A binder for this site on a probable phosphoglycerate mutase from Bacillota faces a mixed piece of chemistry. A beta strand, with its polar backbone, lies beside helices that carry greasy side chains among charged and polar ones. Covering the greasy groups can drive binding, but any polar group buried along the way gives up its water and needs a new partner.

The target sequence: MKSVYLIRHGQTLFNKQKKIQGFSDSPLTEVGIKQAAIAGKHVLDLNLKFDDAYSSTSERASDTLELIADVPYKRIKGLREWNFGDLEAEGEHLNPPLPYRDFFVQFGGEDEFDFQHRINTTITQLAEESDGENILMVSHGAMCIMFLGKTNKD

The starting design, a 77-residue minibinder: MTEKQERLVATGREIIAQAGDIEPELTEVTTTEDDGQRIIKVIFEIDAPRPIIALILLQDEDDPEVLAMILKIPPKN

Predicted starting complex, target first:
């Protein structure tokens, strides 16, 4: 049996500033580095050897992975956060309530189906292509919610 | 459970509820000390339409933000 460990990146400057962060990127804060180290310690206390490791192509994700484990890894565009288009780096108060549906399409971003399809396809393909039993993936916050599959507007 | 543990459990249930009509089984609620920090760990077993084994949340007891969300997913069945 293979196990996929999906971990969110640590806090970034945009998170601290309450700015929308999808395809845009900002550095990990000191708090973010600590978060990554604590998560890494928890995973390592399981005596796990990660056979394959992947991050998104966002530096916040790859920096987090490197703090979690000292292993070779690949950067995968398909693991990126939701693309928020022209609202990238704007204030988080501009976010609609969940579910987002197609709200960001008007700004050149992704709709909910396209994002969900991208994340699910990417995770599934990486897990199928891995030869190992324990697979590390470092990605973003919306991935966890959308992988569980709820898309209804309320 | 302590009040802080109850809040993290409620957070986990909200995350799972966004995925649909899924009834999670709460299997662990503990607080441990990790390098001078108190860490709350909450584990749900999930029988979802997708092959998800567990949701694991880690939180610094004194920080409202979740430190890590770890999903255990078998690759294929």

None of these binders was made or tested, so every structure and binding effect here is a prediction.

In the starting model, the binder's first helix lay against the target's I145 and L148, its fourth strand ran past the target's V4, Y5 and L6, and other strand residues reached the target's I38, K41 and H42. A script chose the edits, applying them each time to the best design so far, which I call the working design.

The first variant was I52A, in the binder's third strand, where the isoleucine rested against the target's F147 and L148. It came out behind in the prediction. No reliable bound pose emerged, so alanine's contacts are unknown, but a lone methyl group probably left these two large hydrophobic residues poorly covered.

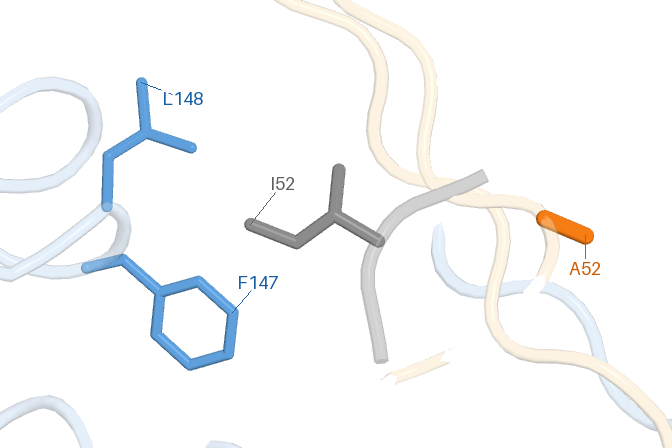
I52A laid onto the earlier design's pose near target F147 and L148, with the old side chain gray, the new one orange and target residues blue. These views use one predicted model apiece and draw its polar contacts as dashes; the text goes by what most predictions agree on, which may be fewer bonds.

A17S and Q18M came together in the binder's first helix. A17 had no consistent target contact, while Q18 lay against the target's I145. Predicted affinity decreased, and the model could not place the binder with confidence. Serine is a poorer helix former than alanine, and methionine lacks glutamine's polar amide, but this pair alone could not show which mattered.

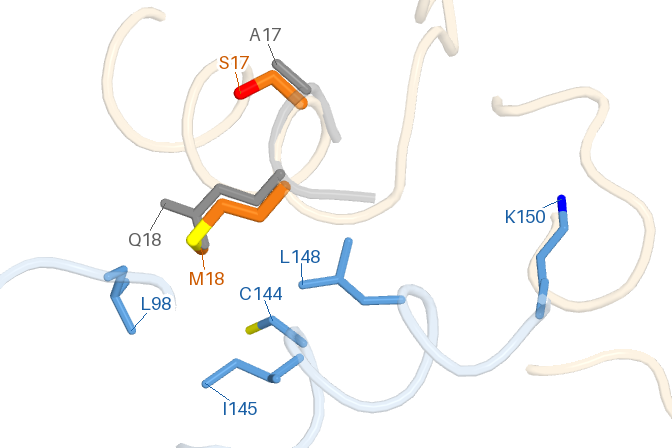
Q18M and A17S, with target L98, C144, I145, L148 and K150.

I39S put a small polar residue in the second strand, where the binder's isoleucine touched the target's I38. The edit was predicted to be neutral. Serine formed a hydrogen bond to the target's H42, which may have compensated for the lost hydrophobic contact. The working design kept I39.

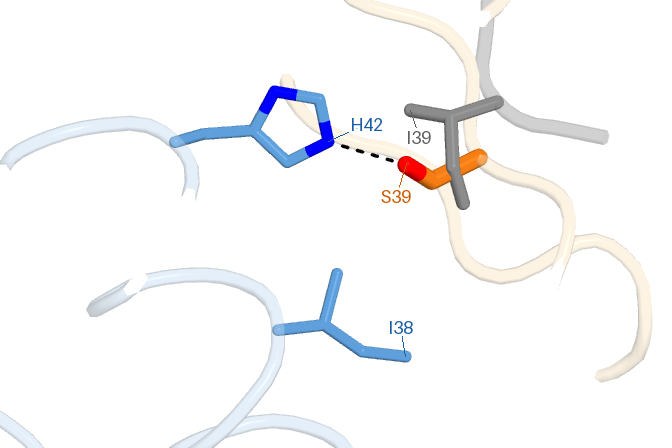
I39S, with target I38 and H42.

Next came A17Q with L58Y. The binder's A17 again offered no steady contact, and L58, in the third strand, leaned on the target's H42. This variant fell behind in the prediction, with no dependable pose. Tyrosine may have been too bulky for the space beside the histidine, though an effect of A17Q could not be excluded.

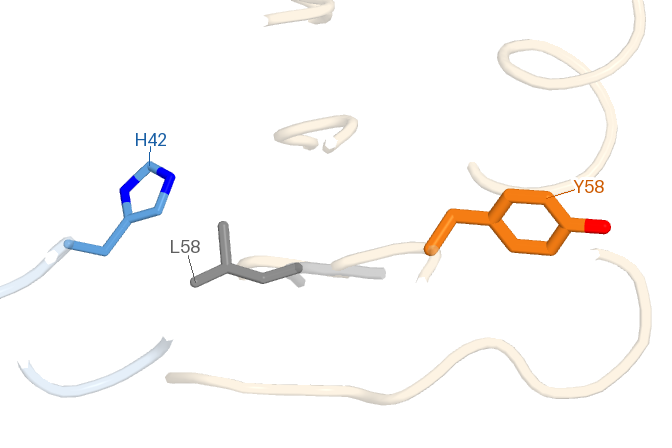
L58Y laid onto the earlier design's pose, beside target H42.

Q18M was then tried by itself, replacing the binder glutamine that touched the target's I145. It was predicted to be deleterious, and the pose was again uncertain. Methionine might look like the natural partner for an isoleucine, yet this edit alone was enough to hurt. Perhaps the position is partly exposed, so that glutamine can lay its carbon chain on I145 while keeping its amide in water.

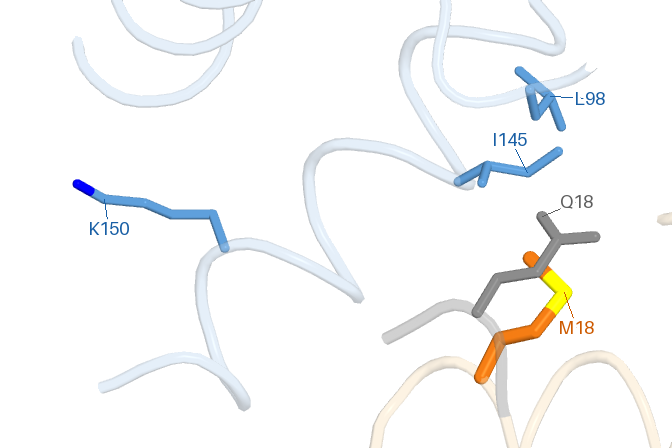
Q18M, with target L98, I145 and K150.

Another variant combined Q18M, at that same I145 contact, with T11I, at a first-helix position that had no steady hold on the target. Predicted affinity dropped, and no trustworthy pose was found. T11I did not rescue the methionine, and its own effect remained unknown. The starting sequence was still the working design.

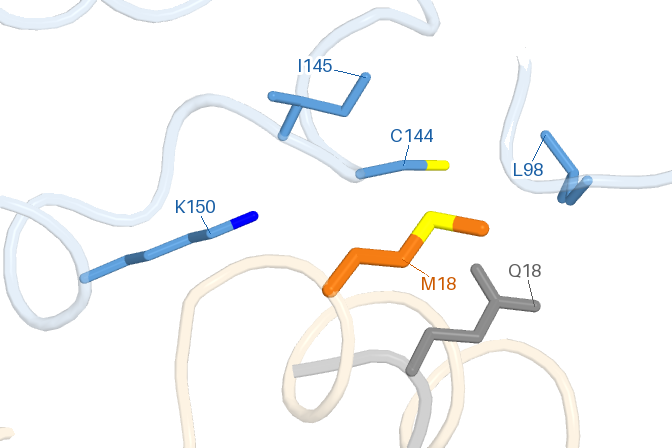
Q18M, with target L98, C144, I145 and K150.

P75F changed the far end of the binder's fourth strand, where the proline made no lasting contact with the target. Predicted affinity increased greatly, and this variant became the working design.

The phenylalanine settled against the target's V4, I123, T124 and A127, and its backbone hydrogen-bonded to the backbone of the target's K2. The pose also shifted, bringing the binder's A19 onto the target's I145 and the binder's I22 onto L148 and N152. Two effects probably combined. Proline has no backbone NH to donate and fits poorly into paired strands, so replacing it could favor strand pairing, while the aromatic ring covered a largely nonpolar patch.

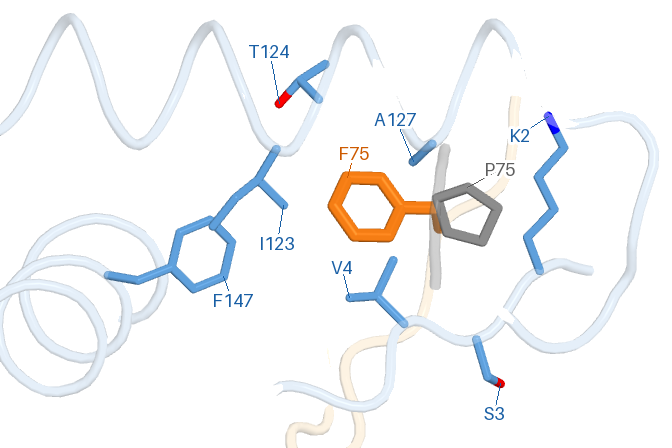
P75F, with target K2, S3, V4, I123, T124, A127 and F147.

I22Y and F75V were made together. The binder's I22, in a loop, touched the target's L148 and N152, and F75 held the contacts just described. The variant came out far behind in the prediction.

Valine kept the backbone bond to the target's K2 and touched K2 and A127, but no longer reached V4, I123 or T124. Tyrosine stayed on the target's L148 and hydrogen-bonded to its backbone, but lost N152. Elsewhere, the binder's I46 came off L148. The result fits a need for a large side chain at position 75, beyond the backbone bond, although the tyrosine may share the blame.

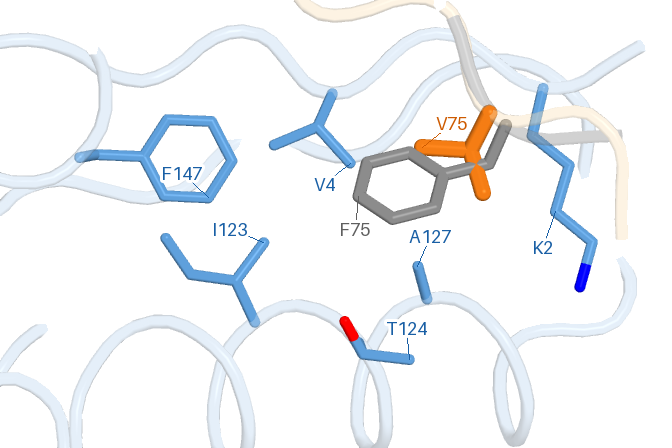
F75V, with target K2, V4, I123, T124, A127 and F147.

M69L altered a fourth-strand methionine that rested on the target's C144. Predicted affinity was essentially unchanged. The leucine showed a backbone hydrogen bond with the target's R8 but no steady packing on C144, plausibly an even trade. The edit was not kept at this point.

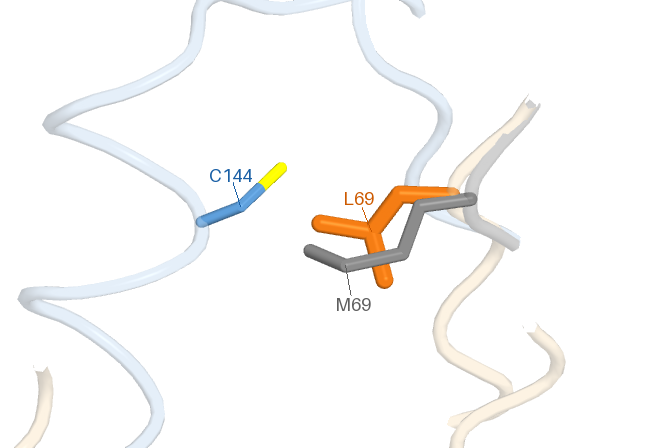
M69L, beside target C144.

Further along that strand, L71F enlarged a leucine that paired with the backbone of the target's L6 and nestled against L6, C144 and L148. It finished level with the working design in the prediction. Phenylalanine preserved the backbone bond and the contacts with C144 and L148, but lost the packing on L6. The space seemed to accept either hydrophobic residue without rewarding extra bulk, and L71 stayed.

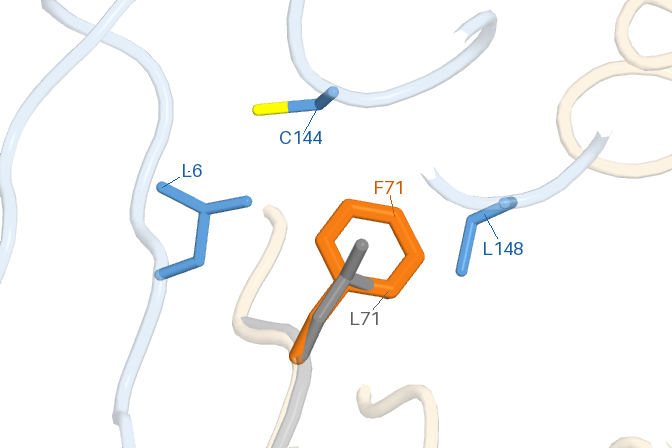
L71F, with target L6, C144 and L148.

I70V trimmed the residue between those two, an isoleucine in contact with the target's I7. This was predicted to be neutral. Valine touched the target's I7 and V43, and the binder's D34 picked up a hydrogen bond to the target's H42. Both isoleucine and valine are branched, nonpolar and well suited to strands, which may explain the tolerance. The working design retained I70.

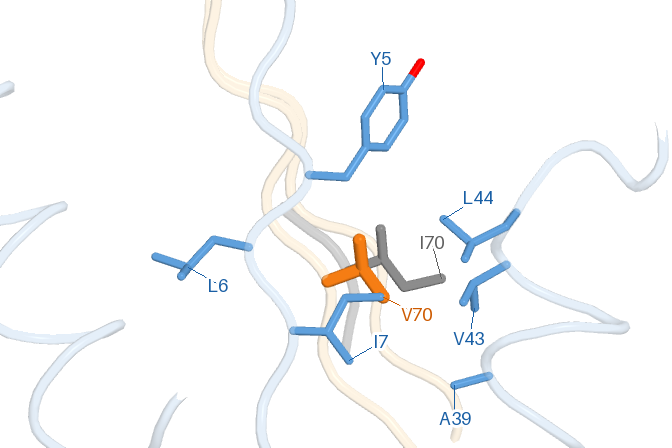
I70V, with target Y5, L6, I7, A39, V43 and L44.

M69L returned alongside P74D. The binder's M69 lay on the target's C144, while P74 only grazed the target's M1 and K2. The pair was predicted to be strongly beneficial, and both edits entered the working design.

Leucine now packed against the target's R8 and C144 as well as bonding to the R8 backbone. Aspartate touched the target's M1 and hydrogen-bonded to S3. Nearby, the binder's P51 and I53 gained contact with the target's F147, and P51 with T151, while I52 let go of L148 and T151. Since M69L alone had been neutral, the gain points to P74D, either by itself or in cooperation with the leucine. A likely explanation is that removing another proline eased the strand's fit while supplying a polar partner for S3.

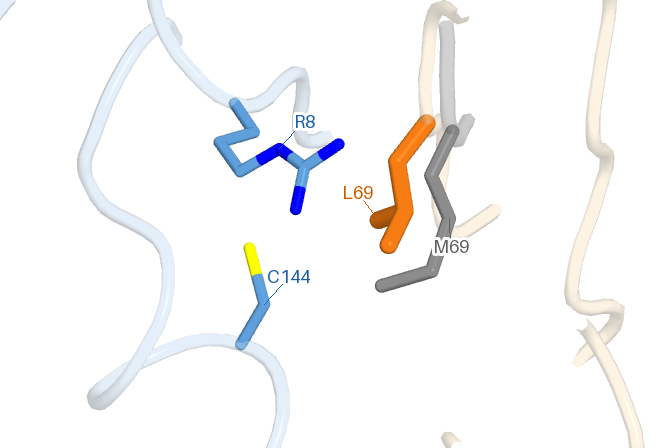
M69L, with target R8 and C144.

T27V swapped a hydroxyl for a methyl in the binder's first strand, at a position with no steady target contact. The prediction registered no real change. Valine made no consistent contact either, as might be expected for a similarly shaped residue away from the interface, and the edit was dropped.

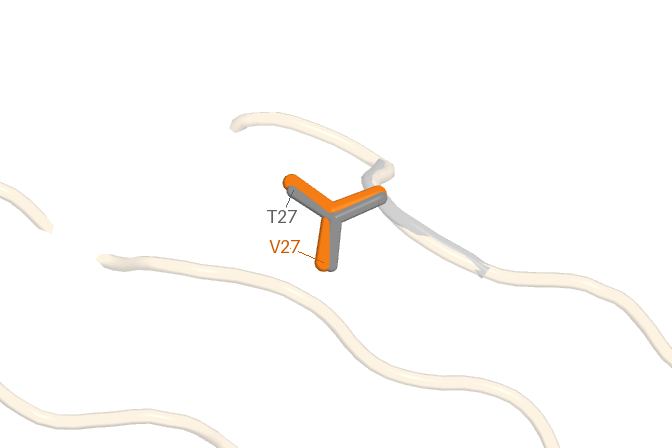
T27V, with no target residue close enough to be drawn.

T11V was paired with A48T. The binder's T11 had no regular target contact, and A48, in a loop, just brushed the target's T151. Predicted affinity decreased. Neither new residue engaged the target steadily, but the binder's P51 and I53 lost their contacts with F147, P51 also left T151, and I52 moved onto F147 and L148. A threonine at 48 might have disturbed the loop, though the two edits could not be separated.

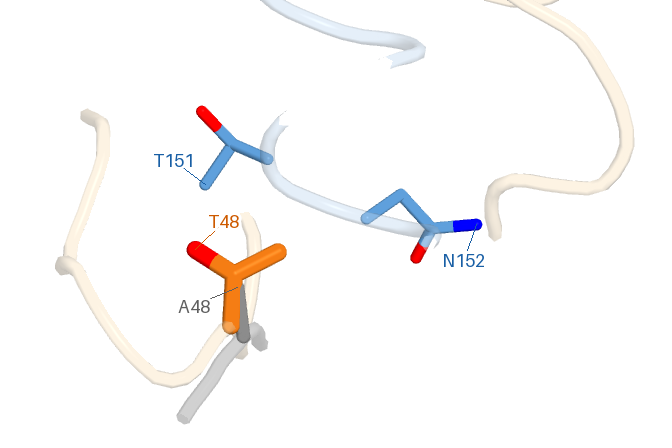
A48T, with target T151 and N152.

I43V shortened a second-strand isoleucine of the binder that had no stable contact with the target. It was predicted to be deleterious. The valine also stayed clear of the target, so direct contacts do not explain the loss. The binder's P51 and I53 again came off the target's F147 as I52 took their place, which suggests an indirect effect through the binder's own packing.

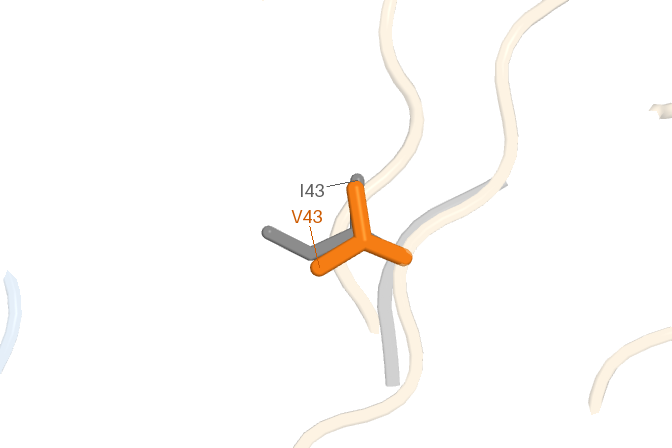
I43V, with no target residue close enough to be drawn.

L58A and F75K changed two separate parts of the interface. The binder's L58 sat against the target's I38 and H42, and F75 paired with the K2 backbone while covering V4 and A127. The variant landed far behind in the prediction, without a credible bound pose. Alanine would remove most of one hydrophobic contact and lysine would bring a charge to another, so either or both could be responsible.

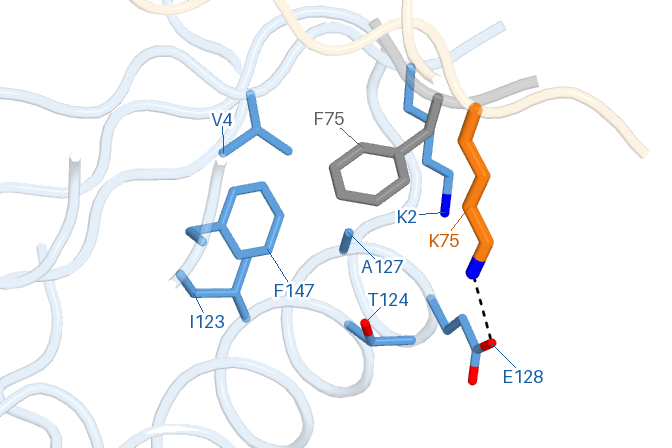
F75K, with target K2, V4, I123, T124, A127, E128 and F147.

The best design overall carried M69L, P74D and P75F. It came out far ahead of the start in the prediction, with a confidently modelled interface.

Its sequence: MTEKQERLVATGREIIAQAGDIEPELTEVTTTEDDGQRIIKVIFEIDAPRPIIALILLQDEDDPEVLALILKIDFKN

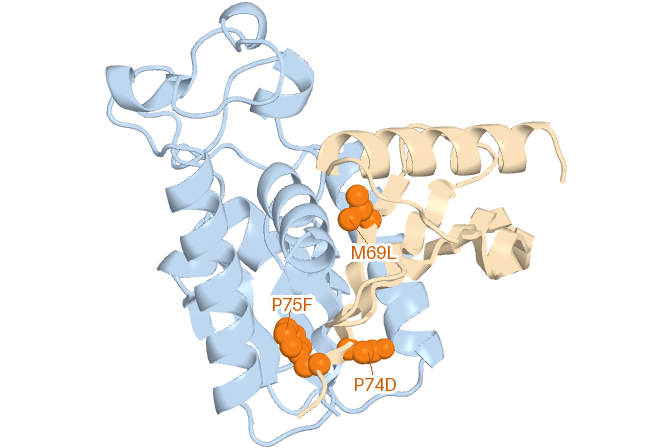
The whole final complex, with the target pale blue, the binder pale orange and the side chains that differ from the start shown as orange spheres.

For this target, the predictions favor a binder strand that pairs with the target's N-terminal strand, with binder positions 69, 71, 73 and 75 bonding to the backbones of R8, L6, V4 and K2. That strand did best with hydrophobic side chains at 69, 70, 71 and 73, and similar substitutes were tolerated at the first three. Its end favored an aspartate at 74, facing the target's S3, and a large hydrophobic ring at 75, over V4 and A127. Proline is best avoided at both, and variants with a small or charged residue at 75 fared badly, though each carried a second edit.

Around the strand, the predictions favor keeping the target's F147 and L148 under nonpolar cover, supplied in the best design by binder A19, I22, I46, P51, I53, L71 and I73. They favor glutamine over methionine at binder position 18, beside the target's I145, and, less certainly, leucine at 58, against I38 and H42. They also argue against shrinking the binder's isoleucines at 52 and 43, the latter even though it made no steady contact with the target.